# Editing a nanobody against Avd

A tryptophan sits at the heart of this site, on a helical surface it shares with histidines, a hydrophobic patch and several charged side chains. It belongs to our target, the diversity-generating retroelement protein Avd from Planctomycetota. The structures and binding effects described here are educated guesses from computation, and none has been measured.

The target sequence: MMAEELKVIADFYDFMLWMIKHTEKFPRHHRYSLGLAIENRLQSILGLLLRAKYTRDKAPILSEANMELEALRFQIRLAKDLKVLPVKSHGHAAGLMQSIGSQIGGWAKRKA

The starting nanobody: EVQLVESGGGLVQAGGSLRLSCVASGITLSTLLLAWYRQPPGNERDWVATILKGSTHSADSVKGRFTVSRDNAKNTLYLQMNSLEPEDTATYYCWDDDRYIWGQGTLVTVSS

Numbering runs sequentially along each chain and follows no antibody scheme. In the starting model, the binder's Leu32, Leu33, Leu52 and Asp97 gather around the target's Trp18, while its Tyr37 and Thr50 hydrogen-bond to the target's His92. Every edit is made in the binder, and each variant is built on, and compared with, the best design so far.

## T50I/L52S

Following T50I/L52S, the complex is predicted to be far less stable. Both edits fall in CDR2, where Thr50 hydrogen-bonds to the target's His92 and Leu52 nestles against its Asp14, Phe15, Trp18 and Leu96. The variant has no reliable pose, so its contacts are unknown. Isoleucine lacks the hydroxyl and serine gives up the nonpolar bulk, and either loss could matter. Neither edit is kept.

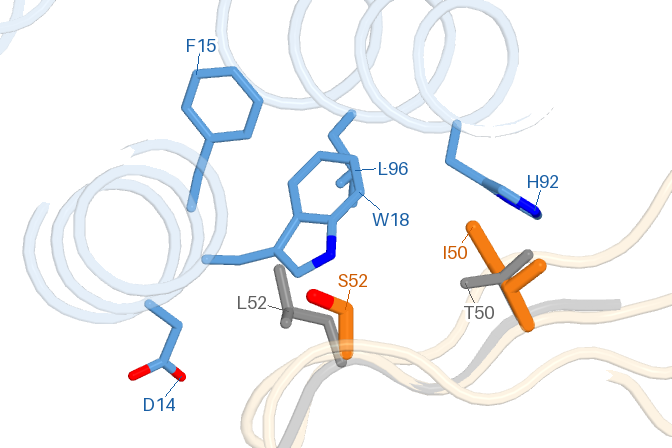
T50I/L52S laid onto the earlier pose, with old side chains gray, new ones orange, and the target's Asp14, Phe15, Trp18, His92 and Leu96 blue. Each close-up shows one of several predicted models, with close polar atoms joined by dashes; the text follows the consensus of the predictions, so the two can differ.

## L32D/L52F

All told, the L32D/L52F variant is expected to bind much more weakly. Leu32 in CDR1 lies against the target's Leu17, Trp18 and Lys21, and aspartate puts a charge there. Phenylalanine keeps position 52 hydrophobic, but its flat ring may not fit where a branched leucine does. With no trustworthy pose, the two effects cannot be separated, and the starting design stays.

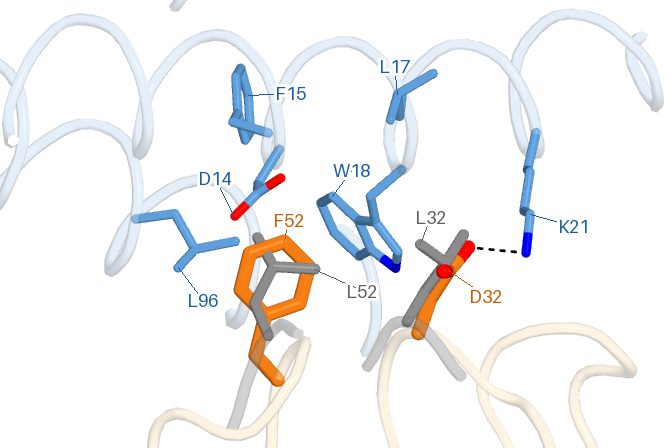
L32D/L52F beside the target's Asp14, Phe15, Leu17, Trp18, Lys21 and Leu96.

## L32M/S55K

Here the model tests L32M/S55K, which appears to impair binding severely. Methionine is a longer, more flexible stand-in for Leu32. Ser55 in CDR2 only grazes the target's Asp11, with which a lysine could in principle pair. The variant cannot be placed with confidence, and the old contacts offer no clear explanation. Both edits are dropped.

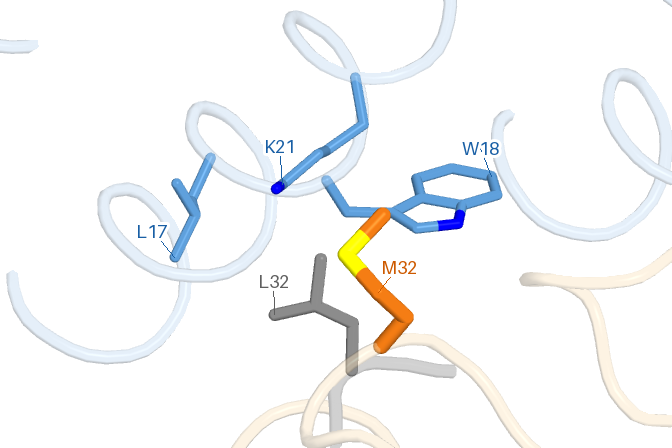
L32M laid onto the earlier pose, near the target's Leu17, Trp18 and Lys21.

## W95Y/D97L/D98E

For W95Y/D97L/D98E, predicted affinity is far lower than for the best design so far. In the unedited CDR3, Trp95 leans on the target's Lys88, the backbone of Asp98 bonds to its Lys25, and Asp97 hydrogen-bonds to its Trp18, His22 and Ser89. A leucine side chain cannot hydrogen-bond, which makes D97L a natural suspect, though no dependable pose confirms this. The variant is set aside.

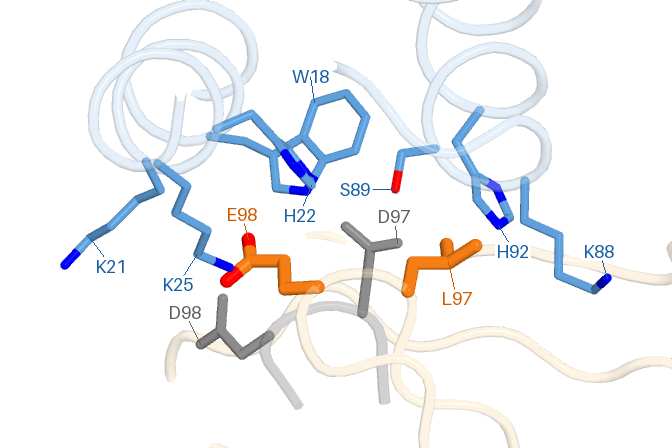
D97L and D98E overlaid on the earlier pose, with target residues including Trp18, His22, Lys25 and Ser89.

## L52W/W95Y

After L52W/W95Y, the modeled complex is much less stable. Tryptophan may be too large for the space Leu52 occupies beside the target's Phe15 and Trp18, while tyrosine offers a smaller ring to the target's Lys88. The new contacts are unresolved, so both ideas remain inferences. The starting design holds.

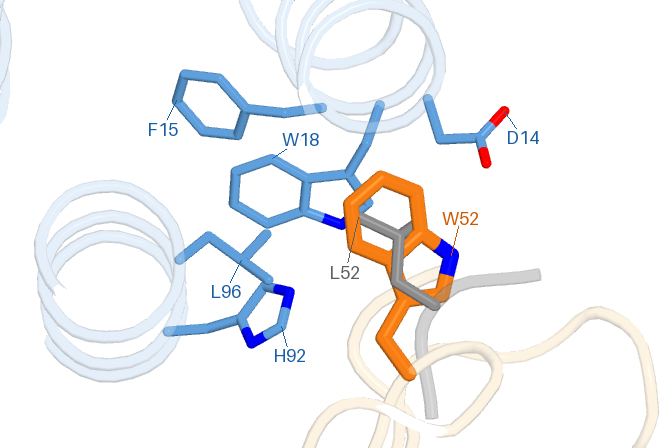
L52W among the target's Asp14, Phe15, Trp18, His92 and Leu96.

## L33P/L52A/D97R

Overall, L33P/L52A/D97R is predicted to bind far more weakly. Leu33 in CDR1, Leu52 and Asp97 all touch the target's Trp18, so this variant alters its surroundings from every CDR. Proline constrains the backbone, alanine removes packing surface, and arginine replaces a short hydrogen-bond acceptor with a long, positive donor. No convincing pose emerges, and nothing is carried forward.

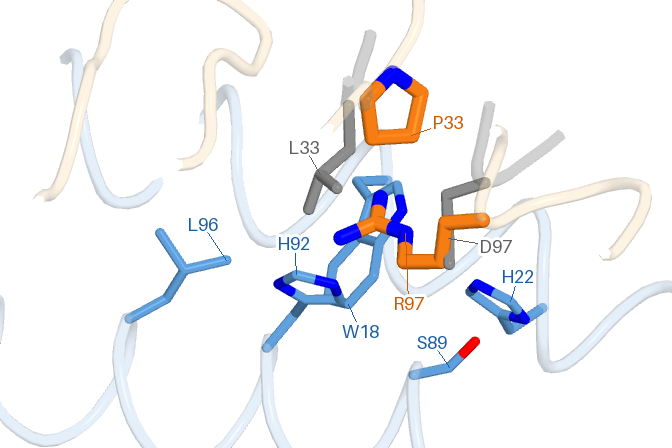
L33P and D97R placed on the earlier pose, with the target's Trp18, His22, Ser89, His92 and Leu96.

## L33F/T50V

When L33F/T50V is modeled, binding appears to suffer greatly. Both original residues touch the target's His92, and Leu33 also reaches its Trp18. Valine has nearly the shape of threonine but cannot make its hydrogen bond, and phenylalanine may crowd the target's rings. The variant's placement is too uncertain to tell which matters, and it is discarded.

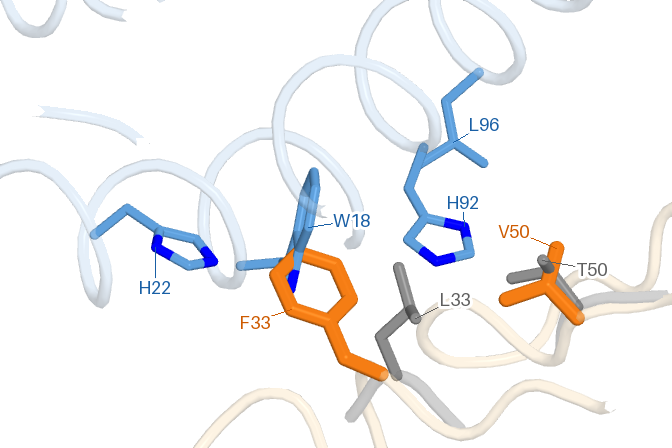
L33F/T50V laid onto the earlier pose, near the target's Trp18, His22, His92 and Leu96.

## T31G/H57V

With T31G/H57V, predicted affinity is far higher than for the best design so far. Thr31 in CDR1 has no lasting contact, whereas Gly31 brushes the target's Lys21. In CDR2, His57 rests on the target's Leu96, and Val57 rests on the neighboring Gly95 instead. Glycine leaves a shallow spot on a helix, which a compact nonpolar side chain may cover well.

Elsewhere, the binder's Leu32 comes away from the target's Leu17 and Trp18, and Asp97 stops packing against Trp18 while keeping its hydrogen bond. Neither edit can be credited alone, and both are carried forward.

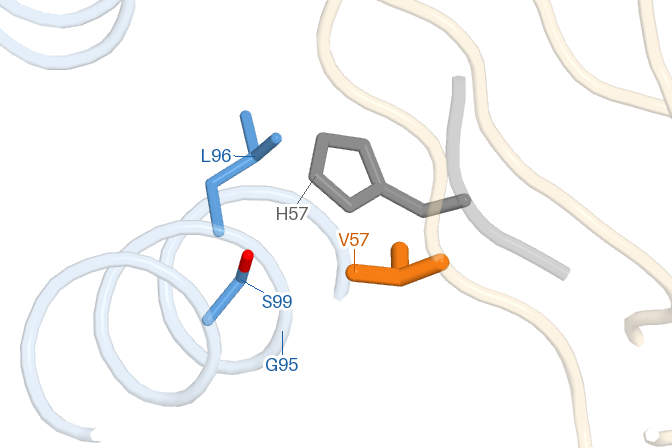
H57V beside the target's Gly95, Leu96 and Ser99.

## A35Q/D97Q

Following A35Q/D97Q, the computed complex is far less stable. Ala35 in CDR1 just reaches the target's His92, and there may be little room for glutamine. At position 97, glutamine can still hydrogen-bond, but it is neutral and longer than aspartate, so it may misalign with the target's Trp18, His22 and Ser89. The pose is unreliable, and the T31G/H57V design stays.

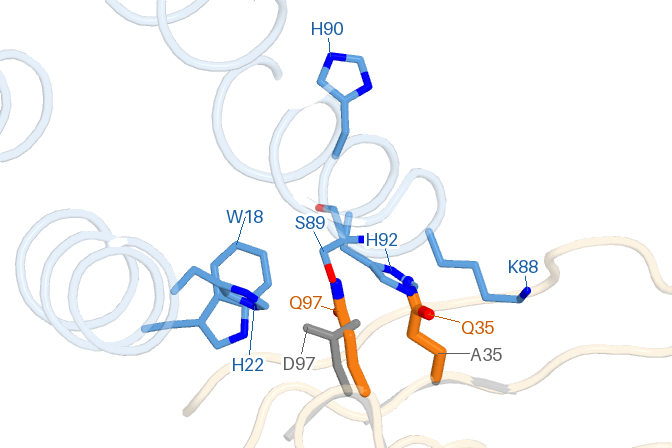
A35Q/D97Q overlaid on the earlier pose, with target residues including Trp18, His22, Ser89 and His92.

## G31R/L33M/G54P

Taken together, the edits G31R/L33M/G54P are expected to weaken binding sharply. Gly31 skims the target's Lys21, and Gly54 in CDR2 skims its Lys7 and Asp11. Arginine brings a positive charge near a lysine, proline restricts the loop, and methionine reshapes the side chain facing the target's Trp18 and His92. Without a credible pose, any of these could be responsible. None is kept.

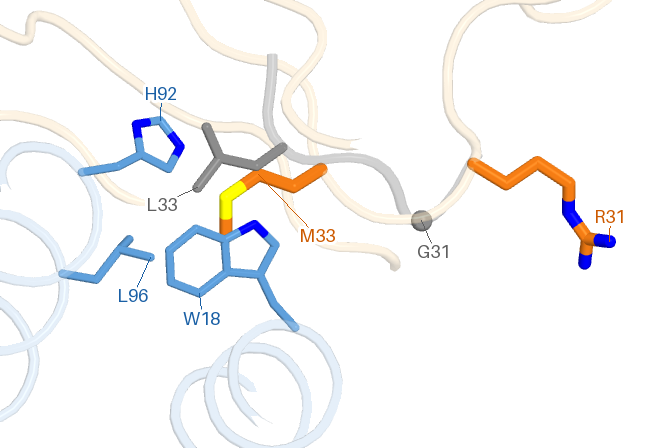
L33M and G31R, with the target's Trp18, His92 and Leu96.

## S55A/Y100A

The case modeled here is S55A/Y100A, and it appears to enhance binding. Ser55, which by now hydrogen-bonds to the target's Asp11, becomes an alanine that simply sits against that residue. Tyr100 in CDR3 touches the target's His22 and Pro86, while Ala100 has no persistent partner. Meanwhile, the binder's Asp97 regains its packing against Trp18.

Trimming the tyrosine might let CDR3 settle more closely, but the contacts do not fully explain the gain. Both edits join the best design so far.

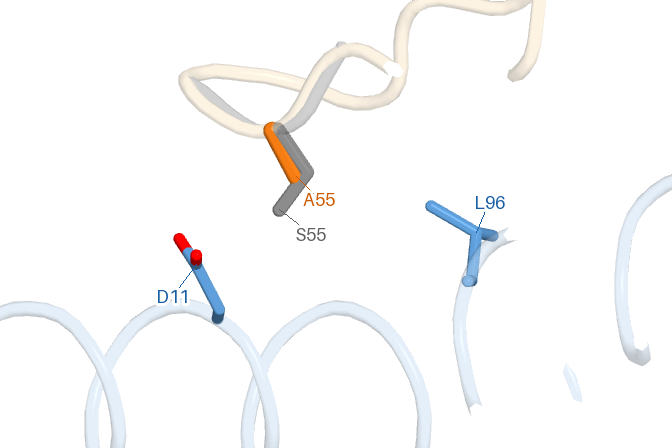
S55A near the target's Asp11 and Leu96.

## K53G/S58Y/A100F

Predicted affinity for K53G/S58Y/A100F falls far below that of the best design so far. Lys53 in CDR2 forms a salt bridge with the target's Asp14, and Gly53 loses that contact. Positions 58 and 100 make no consistent contact before or after, so the new rings find no partner, and the binder shifts on the target. The lost bridge, the added bulk or both could be to blame. The variant is dropped.

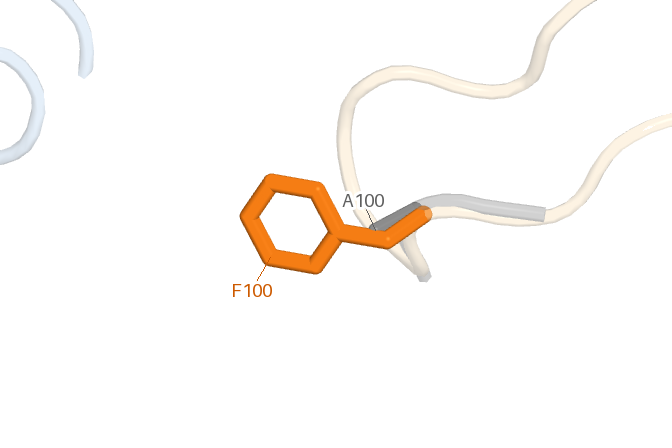
A100F with the old binder laid onto the new pose, and no target residue close enough to draw.

## L52I/G54Q/D98E

After L52I/G54Q/D98E, the complex is predicted to be much less stable. Isoleucine branches closer to the backbone than leucine, which may spoil the fit against the target's Asp14, Trp18 and Leu96. Glutamine adds a side chain near the target's Lys7 and Asp11, and glutamate lengthens one that lightly touches its Lys21 and Lys25. The new arrangement is uncertain, and these edits go no further.

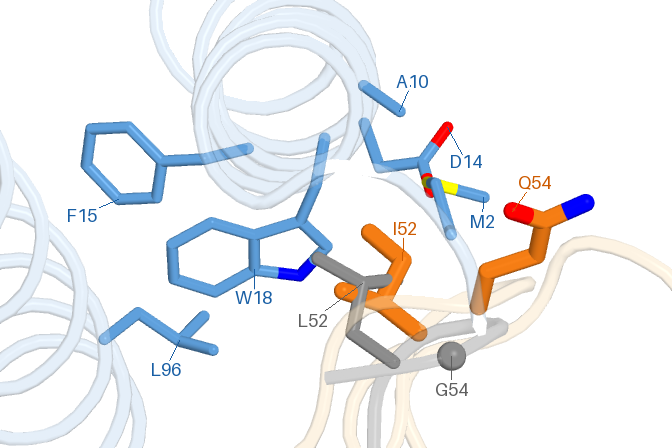
L52I and G54Q, with target residues including Ala10, Asp14, Phe15, Trp18 and Leu96.

## T50K/A55Y

All told, T50K/A55Y is computed to bind far more weakly. Thr50 hydrogen-bonds to the target's His92, and Ala55 lies against its Asp11. Both replacements are much larger, so crowding is a reasonable guess, although there is no firm pose to inspect. The best design so far is unchanged.

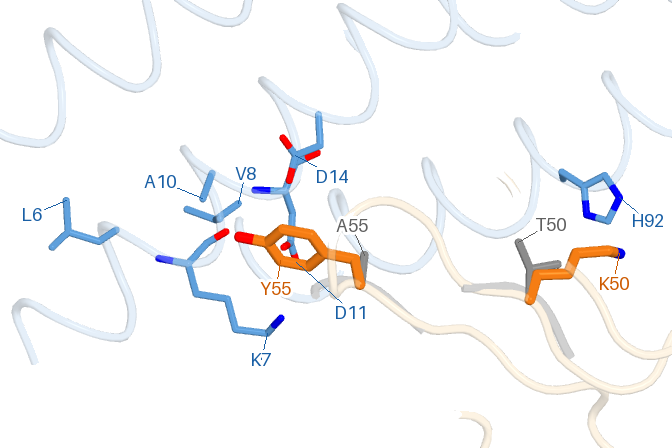
T50K/A55Y placed on the earlier pose, with target residues including Lys7, Asp11, Asp14 and His92.

## S30A/L32D/K53G

Modeling S30A/L32D/K53G suggests that it enhances binding. Position 30 in CDR1 has no regular contact either way. Leu32 has already lost its hold on the target, and Asp32 now grazes the target's Lys21, whose charge it complements. Gly53 gives up the salt bridge and only brushes the target's Asp14, while Leu52 regains contact with the target's Phe15 and Asp97 tucks against its Ser89.

All three edits are kept. L32D and K53G each appeared in an earlier losing variant, a reminder that a combination's fate says little about any one member.

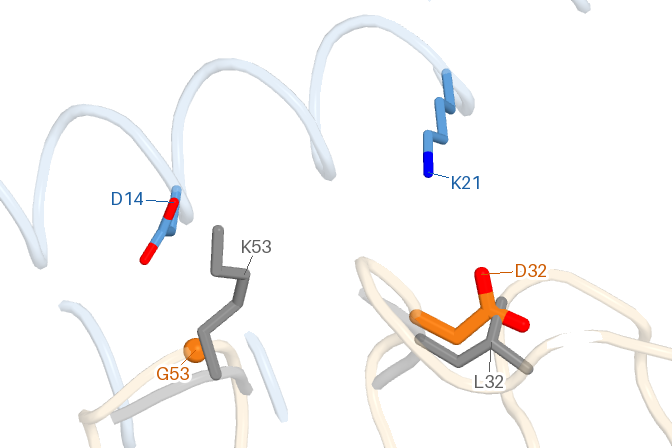
L32D and K53G beside the target's Asp14 and Lys21.

## D32P/L33R

For D32P/L33R, expected affinity is far lower than for the best design so far. Proline removes the negative charge near the target's Lys21 and stiffens CDR1. Arginine puts a long, charged side chain where Leu33 meets the target's Trp18 and His92, a spot that probably prefers nonpolar carbon. No secure pose is found, and neither edit is kept.

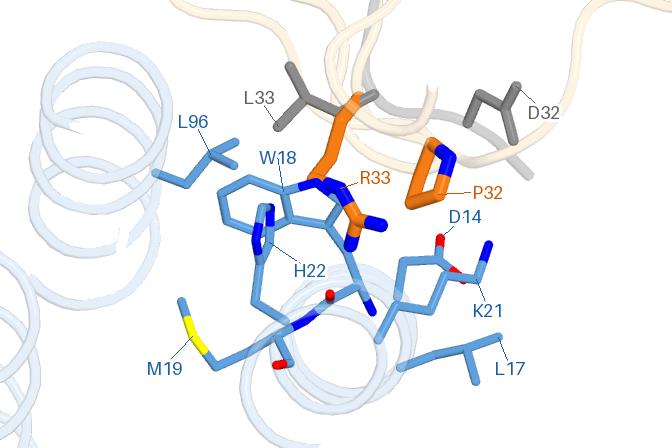
D32P/L33R laid onto the earlier pose, with target residues including Trp18, Lys21, His22 and Leu96.

## L52F/G53K/D97N

Following L52F/G53K/D97N, the modeled complex is far less stable. Phenylalanine again replaces the leucine facing the target's Phe15 and Trp18, and lysine returns at position 53. Asparagine matches aspartate in size but loses the charge and swaps an acceptor for a donor, which could upset the bonds to the target's Trp18, His22 and Ser89. The pose is too doubtful to check this, and the variant is discarded.

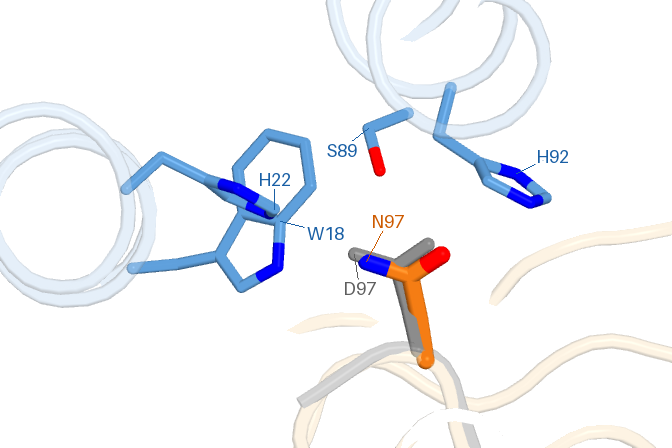
D97N overlaid on the earlier pose, with the target's Trp18, His22, Ser89 and His92.

## What Avd wants from a binder

The best design overall carries S30A/T31G/L32D/K53G/S55A/H57V/Y100A. It is predicted to bind far better than the starting nanobody, and its interface is modeled with confidence.

Its sequence: EVQLVESGGGLVQAGGSLRLSCVASGITLAGDLLAWYRQPPGNERDWVATILGGATVSADSVKGRFTVSRDNAKNTLYLQMNSLEPEDTATYYCWDDDRAIWGQGTLVTVSS

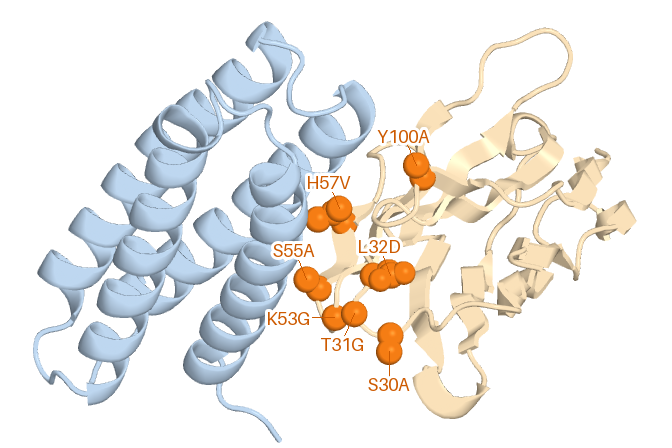
The final complex, with the target pale blue, the binder pale orange, and side chains that differ from the start as orange spheres.

The predictions favor keeping the core around the target's Trp18 and His92. That means leucine at binder position 33 to touch both rings, and leucine at 52 for the patch formed by Avd's Asp14, Phe15, Trp18 and Leu96. The binder's Tyr37 and Thr50 offer hydroxyls to His92, its Asp97 offers a short carboxylate to Trp18, His22 and Ser89, and its Trp95 and Trp102 lie against Lys88. Every variant that alters position 33, 50, 52 or 97 fares far worse, though always in company with other edits.

Around that core, the predictions mostly favor small side chains: glycine at 31, 53 and 54, alanine at 55 and 100, and valine at 57 over the target's Gly95. In the final model, the Gly54 backbone hydrogen-bonds to the target's Lys7. Acidic residues appear to suit the target's Lys21, which forms a salt bridge with Asp98 and has Asp32 nearby. The changes to avoid, on this evidence, are reshaping the core leucines, disturbing the hydrogen bonds at 50 and 97, and adding prolines or bulky side chains to the contacting loops.